# Nanobody variants against a DUF306 domain-containing protein

A glutamate lying beside leucines, a negative charge at the edge of a nonpolar patch, marked the binding site on the target, a DUF306 domain-containing protein from Pseudomonadota. The site consisted mostly of strands, and the binder was a 124-residue nanobody (VHH). All structures and outcomes here were model predictions, and experiments might show something different.

Target sequence: MDFQSFLANGQVSVAFGTTYEALPEGFKTIRRHDIDKASGAFALYPDGIELLFEDGRLCLVQYEIARLGTLRLAGNIITGRTSLQDFKGYLDALRISYTECTQDDQQILVTTQHVKIYFENGMFATALKSW

Starting design: ELQLVESGGGLVQAGGSLTVSCAASGRISSISLLGWSRQAPGKERELVAGITKRGYALTADSVKGRFTISRDNAKNTLYLQMNSLKPEDTAMYYCAASKESRWYALSTGEADYWGQGTQVTVSG

In silico complex, binder last:
């Protein structure tokens, strides 16, 4: 599941709202981490990318840099030390449109596809989308 | 090292409401996952609710629609608003923190930091 495509399209290879049962076979071999069985809450971590399910349906996708280590964007290596300014430059180079806001001392870029990109102390922390 | 101290527990009648709080000794802004777990005597610890530092909240089915979790990073405080309380909600309620976004740690007891708990008793 490609990070650049996630930022550009707001999608991974699995649609939001997809049930575990409807997942492609390759996802069903990934360790399932149950959180609350009664509510159908669990997570999968394909290649370290978080897929969170509630009520048995995909509701959140997250690329957390502390878990992933490195990512690629616009031909550049992205780490937990990638600055907000550099990240904005990479989005601009890819023509990925976004707005900028601040919440609770976190700088956030929000793409037109509703991916939220969080920066802590000016450095990249995570990119996520929820349904 | 983060210390977590719960307060606000007590005795309440069925159908009543209660807010429990968890005060942290340090900054919670670096804590990816905060939550509440509970344990009744002779039972396993179970997840009640969790909230990420991005504001994403997850609530156990047994309390969904009745309990609301929130965090105030400026005050280093986590809250659990409990409405429509039932006798089966009687338990010791524990505040927990995980440095990584690992939701299952709240249900398995493997969170990095735990409070000592506050008792909630629902009569009737």
């Amino acid at each position: 599941m490609d990070f650049q495509s996630f930022l550009a399209n707001g999608q991974v290879s699995v649609a939001f709202g997809t049930t575990y049962e409807a997942l492609p076979e390759g996802f069903k071999t990934i360790r399932r981490h149950d959180i609350d069985k009664a509510s159908g809450a669990f997570a999968l971590y394909p290649d370290g990318i978080e897929l969170l399910f509630e009520d048995g349906r995909l509701c959140l996708v997250q690329y957390e840099i502390a878990r992933l280590g490195t990512l690629r964007l616009a031909g550049n290596i992205i780490t937990g030390r990638t600055s907000l300014q550099d990240f904005k430059g990479y989005l601009d180079a890819l023509r990925i449109s976004y707005t900028e806001c601040t919440q609770d001392d976190q700088q956030i870029l929000v793409t037109t596809q509703h991916v939220k990109i969080y920066f802590e102390n000016g450095m990249f922390a995570t990119a996520l989308k929820s349904w | 090292e983060l210390q977590l101290v719960e307060s606000g527990g007590g005795l309440v009648q069925a159908g009543g409401s209660l807010t429990v709080s968890c005060a942290a000794s340090g900054r919670i802004s670096s804590i990816s996952l905060l939550g509440w777990s509970r344990q009744a005597p002779g039972k396993e610890r179970e997840l009640v609710a969790g909230i990420t530092k991005r504001g994403y909240a997850l609530t156990a089915d047994s309390v969904k629609g009745r309990f609301t979790i929130s965090r105030d990073n400026a005050k280093n405080t986590l809250y659990l608003q409990m409405n429509s309380l039932k006798p089966e909600d009687t338990a010791m309620y524990y505040c927990a923190a995980s440095k990584e976004s690992r939701w299952y740690a709240l249900s398995t007891g493997e969170a990095d930091y735990w409070g000592q708990g506050t008792q909630v008793t629902v009569s009737g």

Residues were numbered sequentially along each chain, not by an antibody scheme. At the start, the binder met the target through its CDR2 and CDR3 loops and part of its framework. Each step applied swaps to the best design so far, and they were carried forward only where stated.

Step 1. The Y56W/S101R variant was predicted to bind far less tightly than the starting design. Y56 in CDR2 had rested against target L52, E54, L60 and S130 and hydrogen-bonded to E54, while S101 in CDR3 had made a backbone hydrogen bond to target R67. The variant could not be placed reliably on the target. Both new side chains were larger, so crowding was possible, but neither could be singled out.

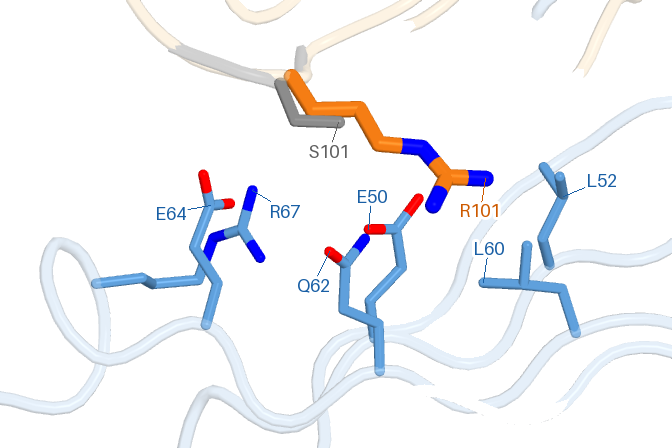
S101R, with the variant laid onto the earlier design's pose, showing the old side chain in gray, the new one in orange, and target residues including E50, Q62, E64 and R67 in blue. In every panel, a dashed line is a polar contact in that particular model; the text counts only contacts that most of the models share.

Step 2. Relative to the starting design, R54L weakened the modelled association. In CDR2, the arginine had formed a salt bridge with target E120, hydrogen-bonded to Q106 and lain against Y118, T126 and L128. Leucine kept only the contacts with Y118 and L128. Elsewhere, binder N73 reached target D104 and binder S101 gained hydrogen bonds to target E50 and E64, apparently without making up the difference.

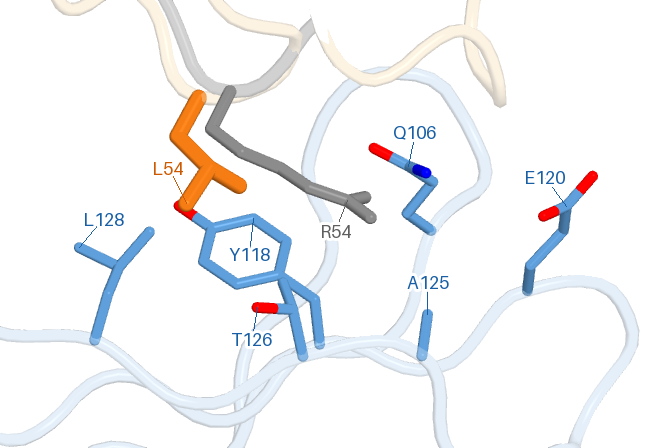
R54L beside target Q106, Y118, E120 and L128.

Step 3. Introducing R54V raised the predicted affinity. Valine also gave up the arginine's polar bonds and kept target Y118 and L128. Binder K53 settled against target E120, binder E100 met target R67, and binder S101 hydrogen-bonded to target E50, while binder Y56 lost touch with target S130. A compact, branched side chain may have fitted this nonpolar spot better, though its direct contacts did not explain why it differed from leucine. R54V was carried forward.

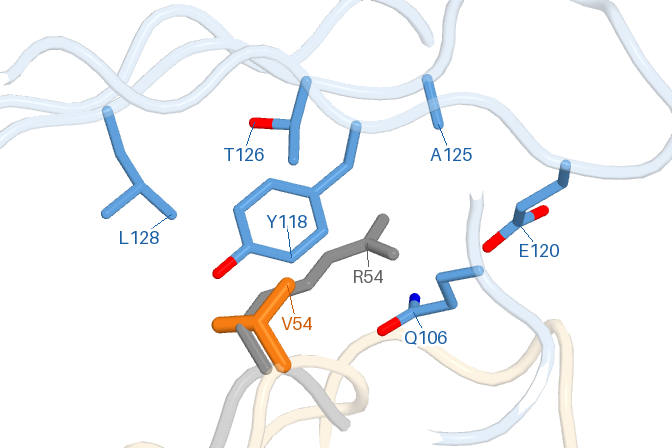
R54V beside target Q106, Y118, E120 and L128.

Step 4. L58R/E100Y was expected to lower affinity compared with the best design so far. L58 in CDR2 had covered target I35, L52 and E54; arginine formed a salt bridge with E54 but left the nonpolar pair. In CDR3, Y100 added target A66 to the existing contact with R67. Binder Y56 lost its contact with target L52 and its hydrogen bond to E54. In the framework, E44 gained a salt bridge to target K37, but D61 came near the like charge of target D36. Disturbance of the nonpolar patch was a plausible cause, although the swaps were not separated.

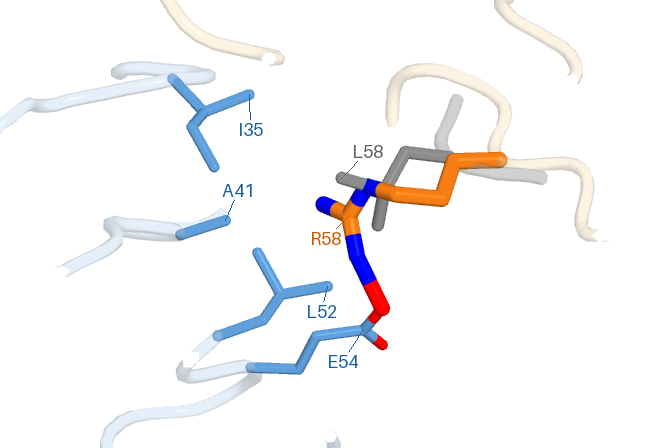
L58R with target I35, A41, L52 and E54.

Step 5. After T52S, the modelled interface was plausibly more stable than that of the best design so far. Neither threonine nor serine at this CDR2 position made lasting contact with the target, so contacts did not explain the gain. Removing a methyl group may have let the loop settle differently. T52S was kept alongside R54V.

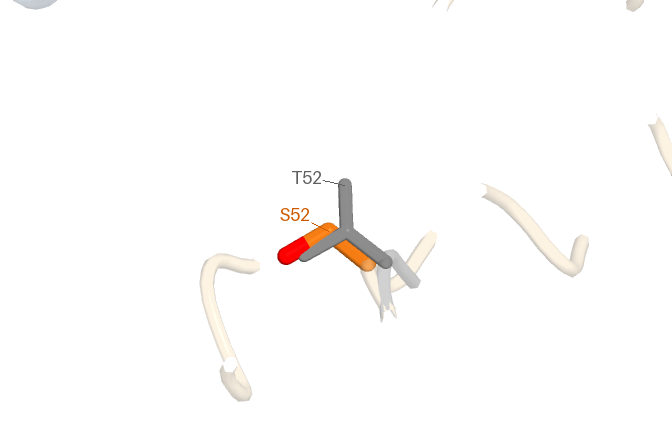
T52S, with no target residue near enough to be drawn.

Step 6. The Y56N/R102S variant was predicted to bind far less tightly than the best design so far. In that design, binder Y56 lay against target L52, E54, L60 and once again S130, and hydrogen-bonded to E54, whereas R102 in CDR3 only grazed target Y45 and R67. No dependable bound arrangement emerged for the variant. The tyrosine had more to lose, but this step alone could not assign the cause.

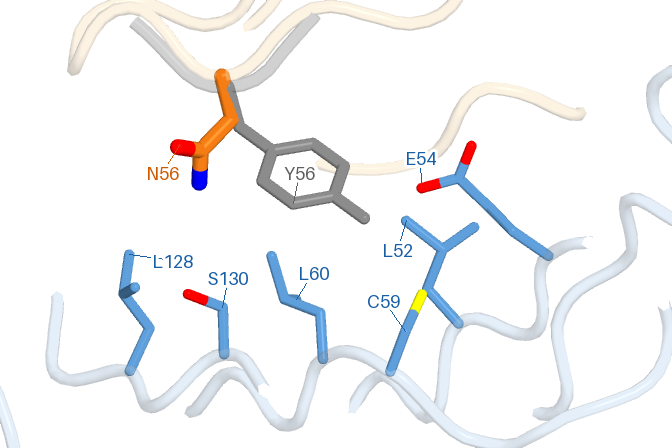
Y56N, laid onto the earlier design's pose, with target L52, E54, L60 and S130.

Step 7. Relative to the best design so far, Y56L/L58M greatly weakened the computed association. Binder L56 reached only target L60, losing the tyrosine's wider packing and its hydrogen bond to target E54. Binder M58 retained target I35, L52 and E54 and added A41. The lost contacts pointed toward position 56, where leucine offered neither reach nor a hydrogen-bond donor, although a cost from methionine could not be excluded.

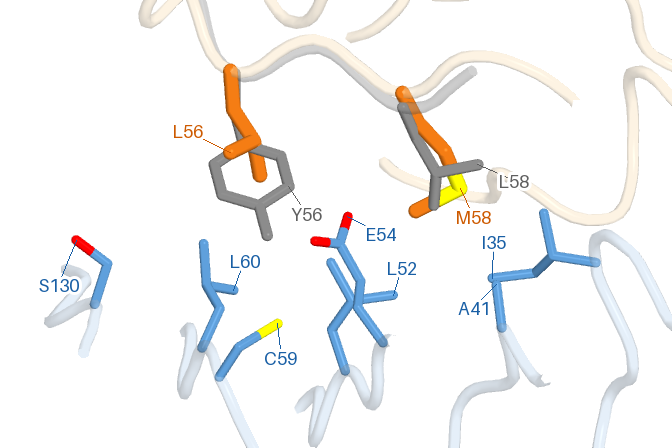
Y56L/L58M with target I35, A41, L52, E54 and L60.

Step 8. Introducing E100I left the predicted affinity about the same. The binder's glutamate had leaned on target R67, and isoleucine leaned on neighbouring A66 instead. Trading one contact on this helix for another seemed to cost little, which suggested that the negative charge was not essential. The swap was not kept.

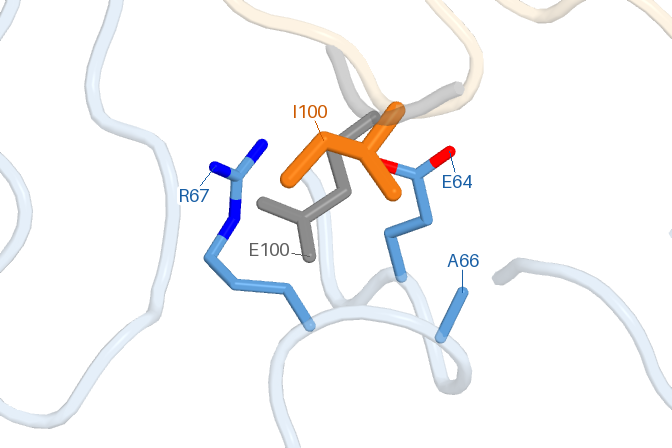
E100I near target E64, A66 and R67.

Step 9. S107A was expected to leave affinity roughly intact. The CDR3 serine had hydrogen-bonded to the backbone of target I35, and alanine, lacking the hydroxyl, simply rested against that residue. The nonpolar contact may have offset the lost bond, or the bond may have been worth little in competition with water. The binder retained S107.

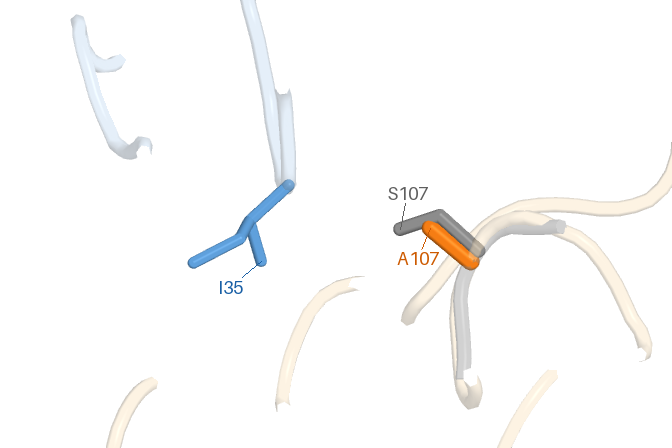
S107A next to target I35.

Step 10. After Y56N, the modelled interface was plausibly far less stable than that of the best design so far. Asparagine only brushed target L60 and L128, and the tyrosine's packing and its hydrogen bond to target E54 were gone. Though polar, asparagine was probably too short to cover the patch or reach the glutamate. This swap was thus enough for a large predicted loss without the R102S of step 6.

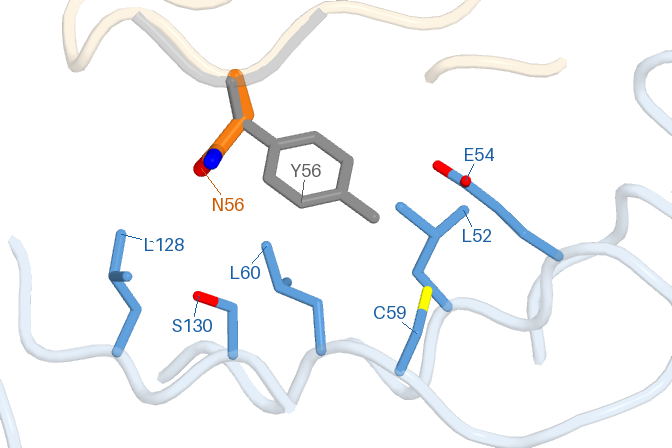
Y56N with target L52, E54, L60, L128 and S130.

Step 11. The V54A/Y104F variant was predicted to bind less tightly than the best design so far. Binder A54 still touched target Y118 and L128, and F104 in CDR3 still lay against target H33 and Y45. Binder K53 lost its packing against target E120, while binder N73 gained contact and a hydrogen bond with target D104. Alanine may have filled its spot less well, or the tyrosine hydroxyl may have mattered; the contacts did not settle which.

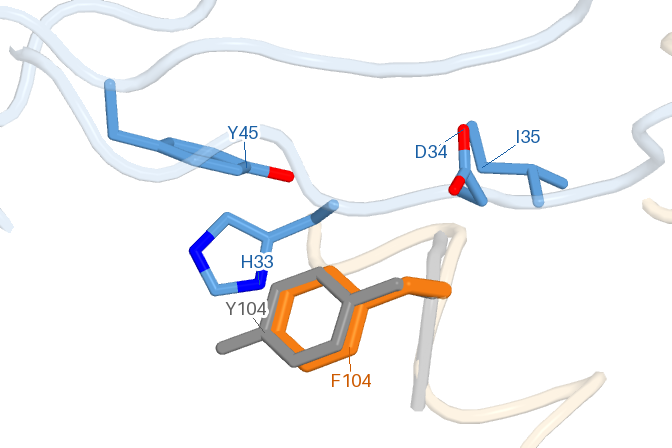
Y104F with target H33, D34, I35 and Y45.

Step 12. Relative to the best design so far, S30H/S101Q sharply weakened the predicted association. Binder S101 had made backbone hydrogen bonds to target Y45, E64 and R67, with its hydroxyl bonded to E50. Glutamine bonded to target E50 and Q62 and kept the backbone bonds except that to Y45. In CDR1, S30 had only skimmed target E120, and histidine found no lasting contact. The longer glutamine may have strained CDR3, but the contacts hardly explained so large a loss, and S30H may have contributed.

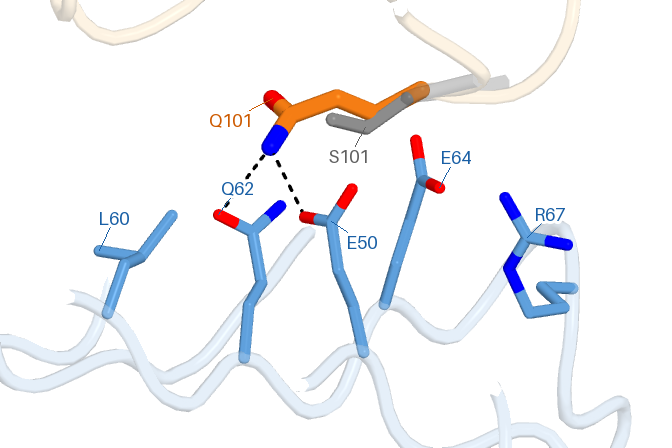
S101Q with target E50, Q62, E64 and R67.

Step 13. Introducing S30H/S101A greatly lowered the computed affinity. Binder A101 kept backbone hydrogen bonds to target Y45 and R67 but lost the bonds to E50 and E64, and binder H30 again made no stable contact. The missing hydroxyl was a reasonable explanation. However, this step shared S30H with the previous one, so the histidine could have driven both losses.

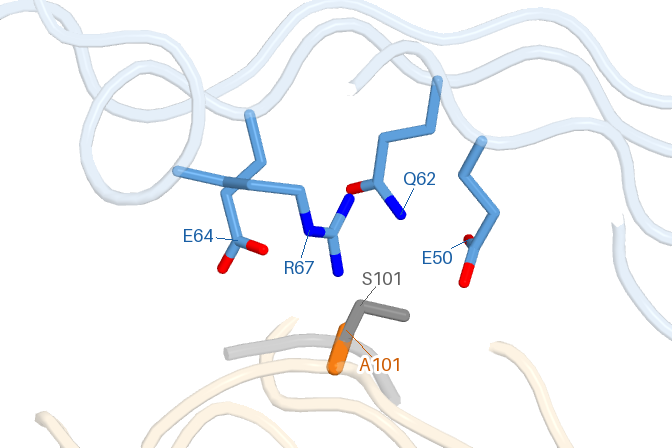
S101A with target E50, Q62, E64 and R67.

Step 14. Y56R was expected to leave affinity about where it stood. Arginine formed a salt bridge with target E54, lay along L60 and hydrogen-bonded to S130. Like tyrosine, it combined a long body with a hydrogen-bond donor at the tip, which the asparagine, leucine and broad tryptophan tried here did not. An aromatic ring therefore seemed dispensable if the side chain could still pack and engage the glutamate. The binder kept Y56.

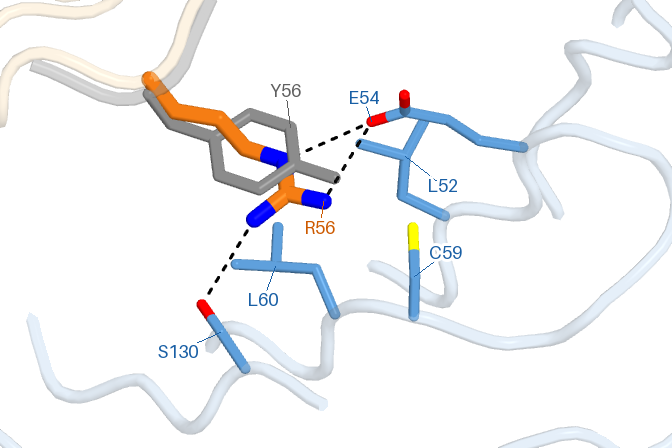
Y56R with target L52, E54, L60 and S130.

Step 15. After S32G/S101G, the modelled interface was plausibly much less stable than that of the best design so far. In CDR1, G32 lost the serine's hydrogen bond to target E64. Binder G101 lost even the backbone bonds and made only glancing contact with target E50 and R67. Binder E100 came away from target R67, and binder R102 approached that residue's like charge; a new salt bridge from binder K53 to target E64 apparently did not compensate. The glycines may have loosened the loops as well as removing hydroxyls, but their shares remained unknown.

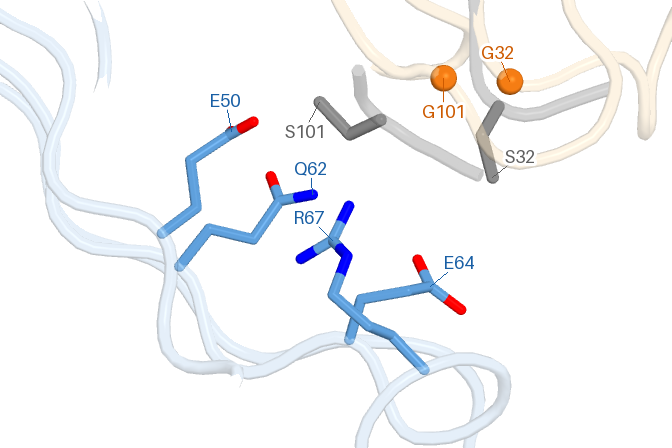
S32G/S101G with target E50, Q62, E64 and R67.

Step 16. The S98L/K99L variant was predicted to bind more tightly than the best design so far. Position 98 in CDR3 had no lasting target contact before or after, and position 99 merely exchanged a faint touch on target E64 for one on A66. Binder K53 lost its salt bridge with target E120. These contacts did not explain the gain, which may have come from either leucine supporting the loop's shape. Both swaps were kept.

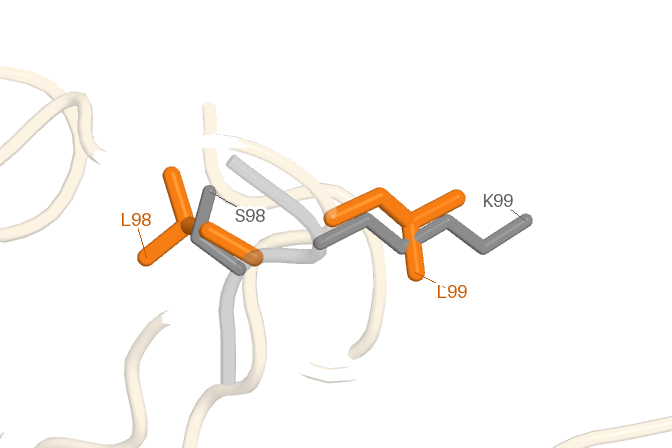
S98L/K99L, with no target residue near enough to be drawn.

The best design overall carried T52S/R54V/S98L/K99L. It was predicted to bind far better than the start, and its interface was modelled with confidence.

Final design: ELQLVESGGGLVQAGGSLTVSCAASGRISSISLLGWSRQAPGKERELVAGISKVGYALTADSVKGRFTISRDNAKNTLYLQMNSLKPEDTAMYYCAALLESRWYALSTGEADYWGQGTQVTVSG

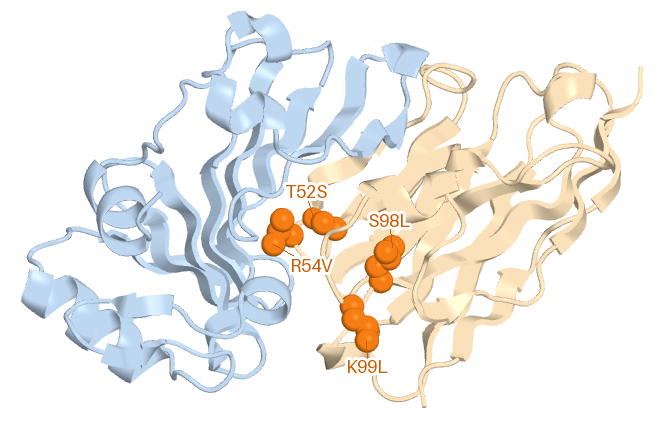
The whole final complex, with the target in pale blue, the binder in pale orange and the side chains changed by T52S/R54V/S98L/K99L as orange spheres.

Taken together, the predictions favored a long side chain with a donor at its tip at binder position 56, either tyrosine or arginine, to lie on target L60 and engage E54. At binder position 54 they preferred valine to arginine or leucine against target Y118 and L128. They also favored serine at binder position 52 and the leucine pair at 98 and 99, probably for indirect reasons, and they tolerated E100I and S107A.

In the favored design, binder L47, L58 and W103 covered the nonpolar patch around target I35, binder Y104 lay against target H33 and Y45, and binder D61 met target D36, A38 and S39. Binder S32 and S101 supplied small hydrogen-bonding side chains to target E64 and E50, respectively. Support for keeping S32, L58, S101 and Y104 came only from paired swaps, and L47, D61 and W103 were never varied. The predictions argued most clearly against a short side chain such as asparagine at binder position 56 and, less certainly, against a charge at 58, histidine at 30 or replacing the serine at 101.